Interviewer: The target is a class I SAM-dependent DNA methyltransferase from Vibrio: MDVAKMYDEVSERYEKLIRDSQYVGPHWVDEKLKTLDLKQVSALDLACATGSIGEVIKTHYPEATLHGLDISSKMVDKARETNFYQSVSVHNLDQPFSPIFNQTFDIITALGFTEFLTNPQSLLQCIANKLNADGRCFISFQCHDPDGKDLPRNTYSGTVVHT

The starting minibinder, our first template, is: MKLLAQESENFPLYDAIELIKEVFAEEERPLEFFIEVIGSEDDPRLVITVVDLDDPENPVEMETAYDDKEEHIKTVIALRDEFRRRH

Here is the predicted structure of the unmutated complex.
């Protein structure tokens, strides 16, 4: 069973969780966008799911051109149904996304998925390469290692151990 | 040494994310972290926010340099200390 098929099977549950719970990501982006005054915005919504971040962006910037990527074809279908996106494509974000686009973006969002990647460094490199000068990048992640018992791996790094 | 091989010199954002995970590793609350890259091409900065998902209306947020490892450590530790003070 591949990763895309597994994500398709959980998409309805994911949508319900968003509807029934306090999901802080869209709210955080909404608050951040209140203080921006951008013109002619181009935006990329990485792991867009059902399009909740796209709705936030289009609420603030109705004329924005918005693009989405998600590994789940079911989520891509739902994001397309919102009509907020100029394009939405199926893509595994463990693979570089920069070849997909011949443009850069004023806003790139990457909320709630980077902790699940096997190669998050490659994603962050793509983001850095696709962000316009003066662009904004919004990233979120949860800490999924509750006990931190992989010591001394990170506490031995020269930056953390010496605090 | 294995820990030295884990460092990334070319990706300040990746290093900041890994630092956050390590500094908060002992926290047992359901935390979500947000990073915003702000500023200009000549002076980029990071804004780092921690949210307790059981108390989402009380985020703790701090700004730091984009590519300054020493400032990242100072800021992320200060963020953890302020988060702990509020609990």
């Amino acid at each position: 069973m591949d990763v895309a098929k597994m994500y398709d099977e959980v998409s309805e549950r994911y949508e319900k969780l968003i509807r029934d719970s306090q999901y802080v990501g869209p709210h955080w982006v909404d608050e951040k966008l209140k203080t921006l005054d951008l013109k002619q915005v181009s935006a990329l919504d990485l792991a867009c799911a059902t399009g909740s971040i796209g709705e936030v962006i289009k609420t603030h910037y109705p004329e924005a051109t918005l693009h989405g990527l998600d590994i789940s074809s079911k989520m891509v279908d739902k994001a397309r149904e919102t009509n907020f996106y100029q394009s939405v494509s199926v893509h595994n974000l463990d693979q570089p996304f920069s070849p997909i686009f011949n443009q850069t973006f004023d806003i790139i969002t990457a909320l709630g998925f980077t902790e699940f990647l096997t190669n998050p460094q490659s994603l962050l490199q793509c983001i850095a390469n696709k962000l316009n000068a003066d662009g904004r990048c919004f990233i979120s992640f949860q800490c999924h290692d509750p006990d931190g018992k992989d010591l001394p791996r990170n506490t031995y790094s020269g930056t953390v151990v010496h605090t | 040494m294995k820990l030295l091989a884990q460092e990334s010199e070319n990706f300040p954002l990746y290093d900041a994310i890994e630092l956050i995970k390590e500094v908060f590793a002992e926290e047992e609350r359901p935390l979500e972290f947000f990073i915003e890259v702000i500023g200009s091409e000549d002076d980029p900065r990071l804004v780092i926010t921690v949210v307790d998902l059981d108390d989402p209306e009380n985020p703790v947020e701090m700004e730091t340099a984009y590519d300054d490892k020493e400032e990242h450590i100072k800021t992320v530790i200060a963020l953890r200390d302020e988060f702990r003070r509020r609990h």

Where do they meet?

Designer: The binder's first strand pairs with the target strand spanning Cys137 to Phe141, while its first helix rests against target Gln121, Leu124 and Phe141. Every structure and binding outcome here is a computational prediction, not a measurement.

Interviewer: What happens with binder tyrosine 14 to leucine?

Designer: Predicted affinity is essentially unchanged. Either side chain reaches from the first helix to target Gln121 and Leu124, though binder Ile17 loses touch with Leu124. The template stays.

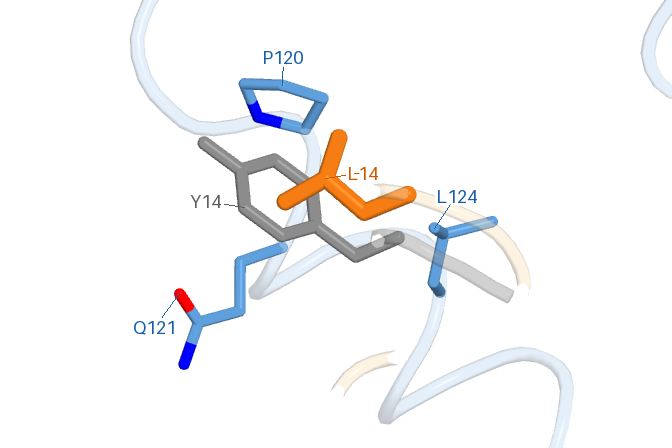
Tyrosine 14 to leucine, with the old side chain gray, the new one orange, and target Pro120, Gln121 and Leu124 blue. In every panel, a dashed line is a polar contact in that particular model; some don't hold up in repeat predictions, and the text doesn't count them.

Interviewer: And glutamate 32 to leucine, in the first strand?

Designer: The design ranks better and becomes the template. Leucine gives up glutamate's hydrogen bond to target Ser140, keeps Gln142 and reaches Val24, suggesting that nonpolar packing suits this spot. Binder Gly39 also gains a backbone hydrogen bond with target Gly135.

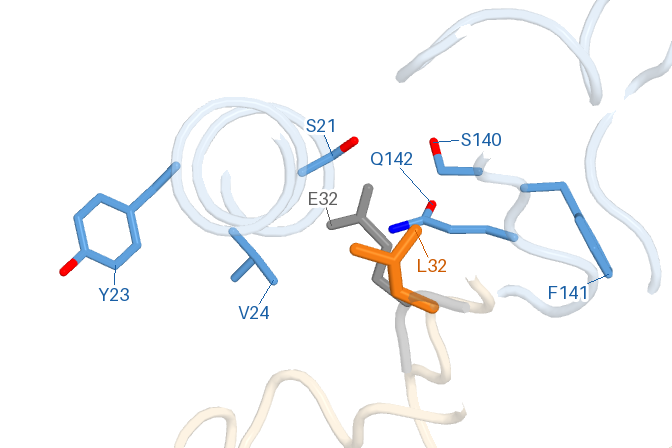
Glutamate 32 to leucine, with target residues including Val24, Ser140 and Gln142.

Interviewer: What about histidine 87 to arginine?

Designer: The ranking holds steady, so histidine stays. Neither residue at the binder's tail makes lasting target contact, although binder Leu31 gains a backbone hydrogen bond with target Cys143.

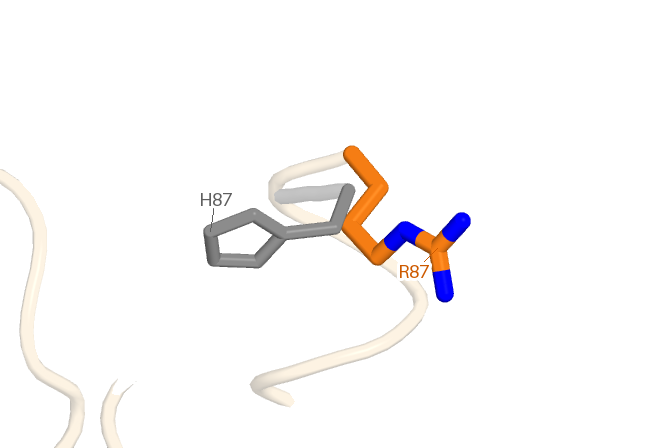
Histidine 87 to arginine, with no target residue near enough to draw.

Interviewer: Phenylalanine 24 to tyrosine, together with valine 37 to isoleucine?

Designer: Predicted affinity falls. Helix position 24 merely grazes the target either way, and strand position 37 keeps its contacts with target Cys137. However, binder Glu36 loses its salt bridge to target Arg136, and binder Gly39 its backbone bond. This design alone cannot separate the two mutations.

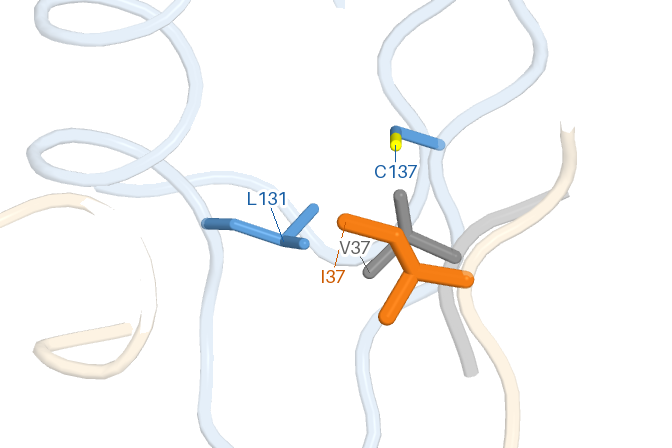
Valine 37 to isoleucine, beside target Leu131 and Cys137.

Interviewer: How does valine 51 to methionine fare, in the second strand?

Designer: It ranks worse. Methionine sits against target Val24, which valine only brushes, but binder Glu36 loses packing against target Arg136 and the binder's Gly39 bond disappears. The extra bulk may shift the paired strand.

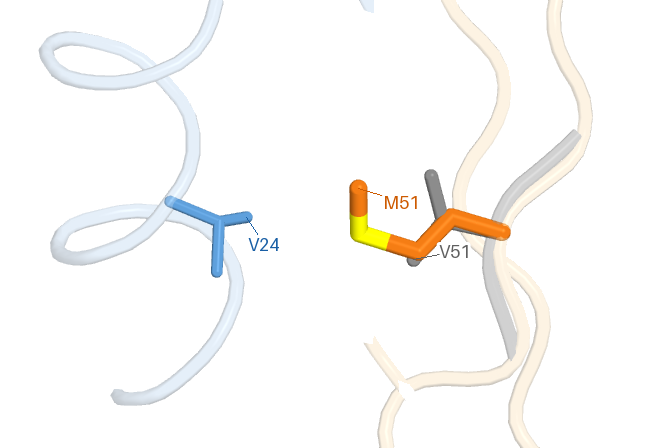
Valine 51 to methionine, beside target Val24.

Interviewer: Glycine 39 to leucine, with glutamate 61 to tyrosine?

Designer: The design ranks about level, and neither is kept. Leucine retains the backbone bond and adds contact with target Leu131 and Asp134, while tyrosine, in the third strand, forfeits a salt bridge to target Lys32. A gain and a loss may cancel.

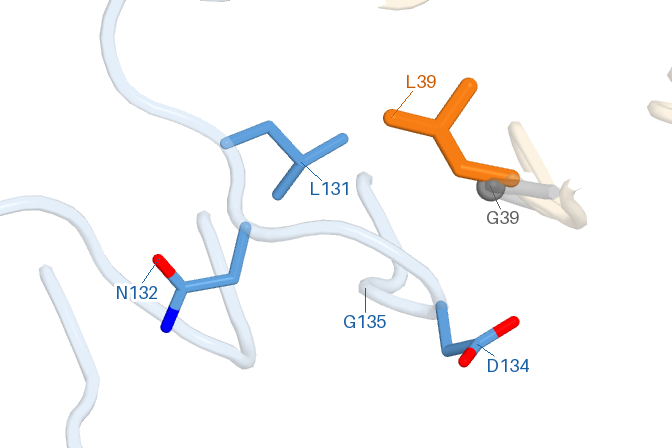
Glycine 39 to leucine, with target Leu131, Asn132, Asp134 and Gly135.

Interviewer: In the loops, glutamine 6 to valine and alanine 25 to histidine?

Designer: Together they rank worse. Valine drops glutamine's faint contacts with target Gln125 and Asn129, while position 25 goes from skimming target His144 to bonding with it through the backbone. The binder again loses its Glu36 bridge to target Arg136 and its Gly39 bond, which may outweigh that gain.

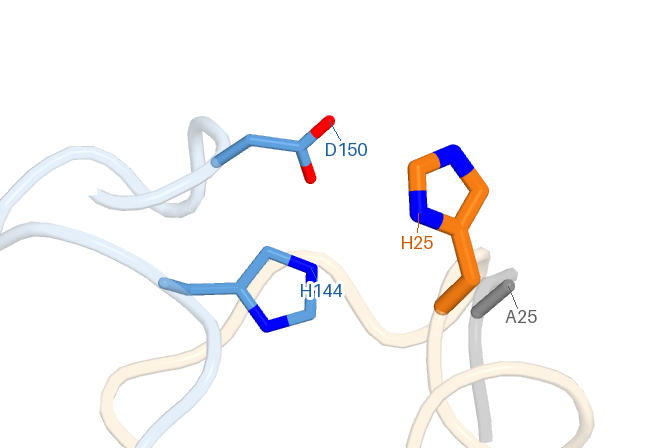
Alanine 25 to histidine, with target His144 and Asp150.

Interviewer: What does leucine 13 to lysine do in the first helix?

Designer: Predicted affinity falls. Leucine nestles against target Leu124 and Ile139, whereas lysine finds no stable partner, and binder Phe11 and Tyr14 lose contacts too. A charge probably suits this hydrophobic patch poorly, since burying it means stripping away water.

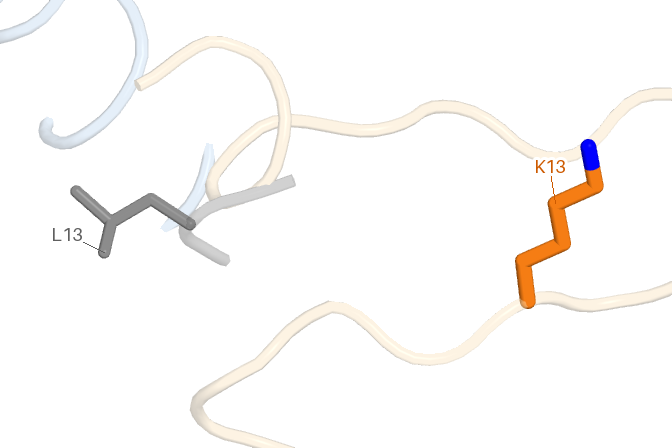
Leucine 13 to lysine, with the old binder overlaid on the new pose and no target residue near enough to draw.

Interviewer: And glutamate 27 to arginine?

Designer: That design ranks worse. This loop position trades a glancing contact with target His144 for packing against Cys143. Losses elsewhere may matter more: binder Leu13 leaves target Ile139, binder Glu36 loses packing against target Arg136, and the binder's Gly39 bond goes.

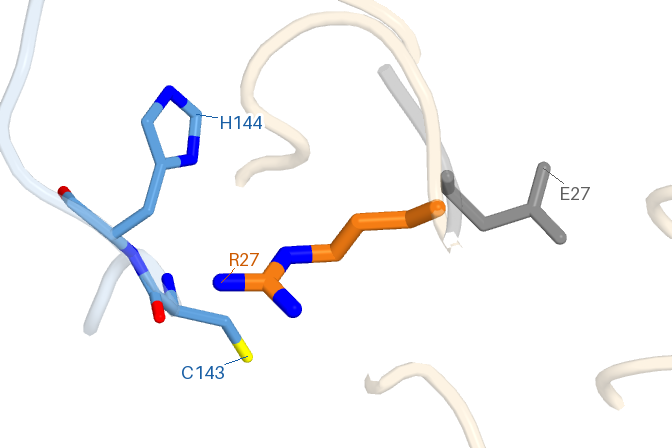
Glutamate 27 to arginine, beside target Cys143 and His144.

Interviewer: What about valine 37 to isoleucine alone?

Designer: Predicted affinity falls here too. Contacts with target Cys137 persist, but the binder loses its Gly39 bond and Glu36's packing against target Arg136. One extra carbon seems enough to disturb the strand, and could account for the earlier paired result.

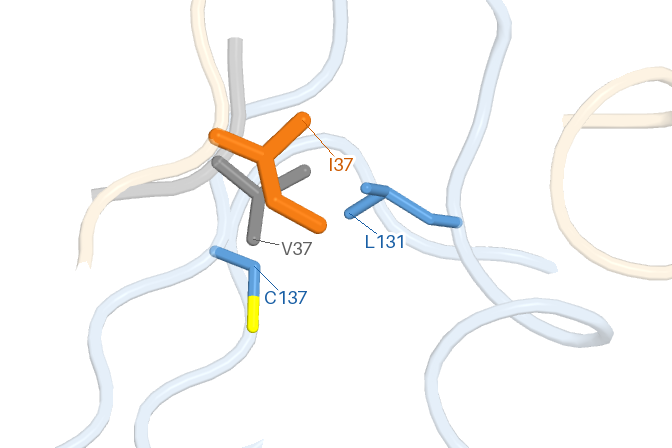
Valine 37 to isoleucine, with target Leu131 and Cys137.

Interviewer: Glycine 39 to asparagine, plus valine 51 to threonine?

Designer: Predicted affinity rises, and both enter the template. Binder Asn39 keeps the bond to target Gly135, adds backbone pairing with Asp134, rests against Leu131, and hydrogen-bonds to the backbones of Leu131 and Asn132. Threonine, like valine, hardly reaches target Val24. An amide satisfying exposed backbone groups is the likelier explanation, though neither mutation appears alone.

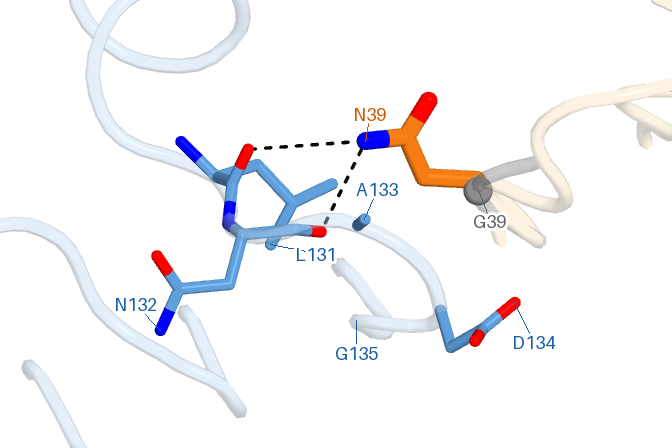
Glycine 39 to asparagine, with target Leu131 through Gly135.

Interviewer: Phenylalanine 11 to isoleucine, with phenylalanine 24 to valine?

Designer: The ranking scarcely moves, so the template stands. Isoleucine preserves the loop's contacts with target Leu124 and Gln125. Valine touches target Cys143, where phenylalanine has no persistent contact, without evident benefit.

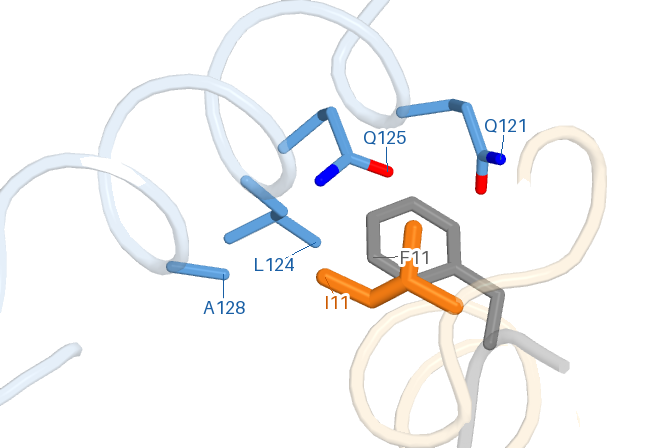
Phenylalanine 11 to isoleucine, with target Gln121, Leu124, Gln125 and Ala128.

Interviewer: How does tyrosine 14 to leucine do on this template?

Designer: It again ranks about the same and is not kept. Leucine lets go of target Pro120 but still covers Gln121 and Leu124, so the aromatic ring appears dispensable.

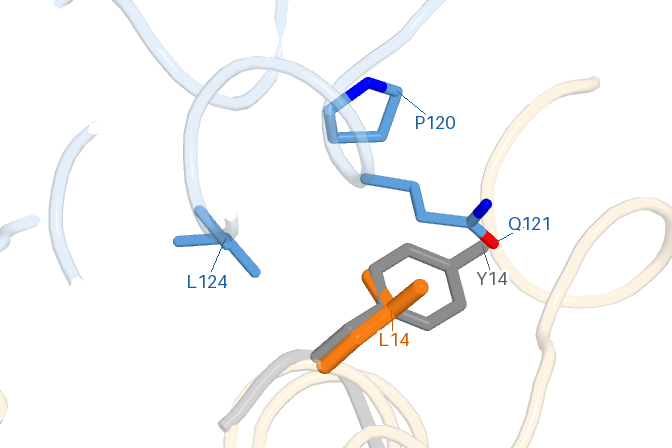
Tyrosine 14 to leucine, beside target Pro120, Gln121 and Leu124.

Interviewer: Isoleucine 35 to valine, in the first strand?

Designer: Predicted affinity stays level, and isoleucine remains. The shorter valine loses target Phe141 but keeps the backbone bond to Ile139, which may be this position's main contribution.

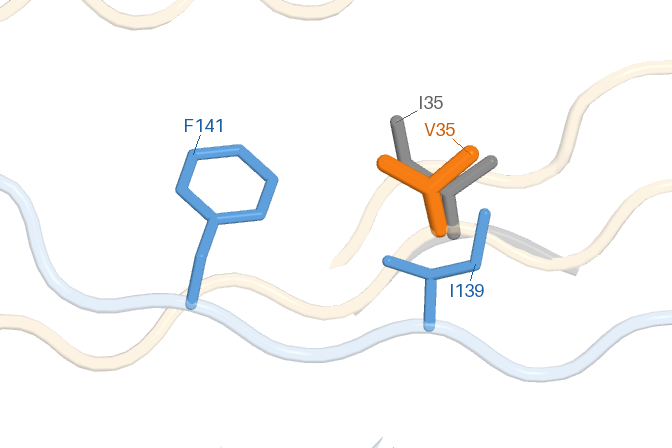
Isoleucine 35 to valine, with target Ile139 and Phe141.

Interviewer: Phenylalanine 33 to leucine, with isoleucine 38 to leucine?

Designer: There is no clear change in rank, so neither carries forward. Binder Leu33 keeps the backbone bond to target Phe141 and the packing against Phe141 and Cys143, while binder Leu38 still meets target Arg136. Both strand positions seem to tolerate these nonpolar replacements.

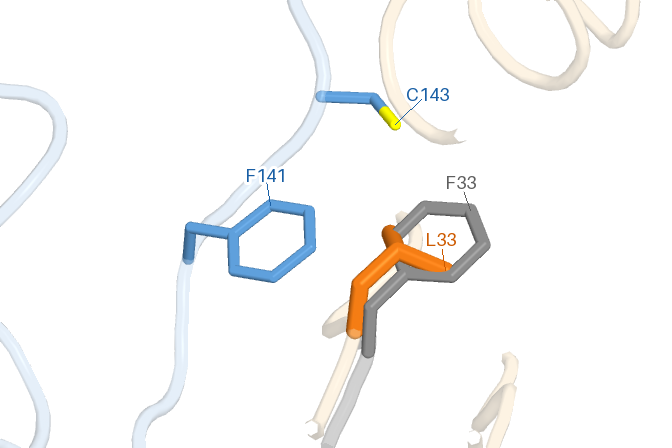
Phenylalanine 33 to leucine, beside target Phe141 and Cys143.

Interviewer: Which design is best overall?

Designer: The one carrying glutamate 32 to leucine, glycine 39 to asparagine and valine 51 to threonine. It ranks better than the start, with a confidently predicted interface: MKLLAQESENFPLYDAIELIKEVFAEEERPLLFFIEVINSEDDPRLVITVTDLDDPENPVEMETAYDDKEEHIKTVIALRDEFRRRH

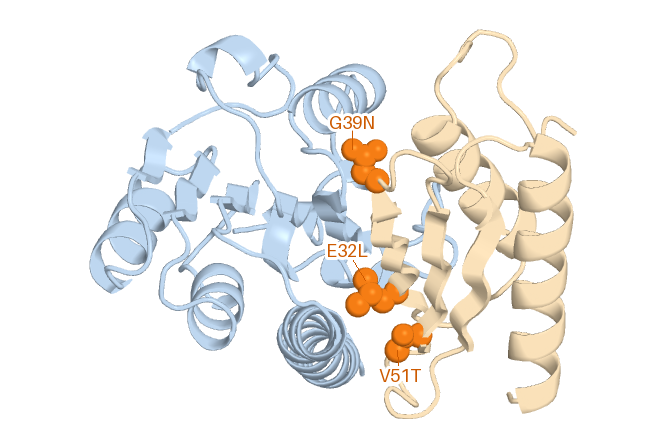
The final complex, with the target pale blue, the binder pale orange and the mutated side chains as orange spheres.

Interviewer: So what does this target want from a binder?

Designer: The predictions favor a strand paired through binder positions 33, 35, 37 and 39, running from target Phe141 to Asp134. Along it, they favor leucine at 32 against target Val24, compact valine at 37, and asparagine at 39 to bond with the target's loop backbone, accompanied by threonine at 51.

The best model also keeps binder Phe34 against target Trp28 and acidic binder Glu36 by target Lys32 and Arg136, though neither position is varied. On the binder's helix, the predictions favor nonpolar Leu13 against target Leu124 and Ile139. Binder positions 11, 14, 33, 35 and 38 accept the hydrophobic alternatives tried.

They disfavor lysine at binder position 13, isoleucine at 37, methionine at 51 and arginine at 27, and more broadly, new peripheral contacts that come at the cost of strand pairing at target Gly135.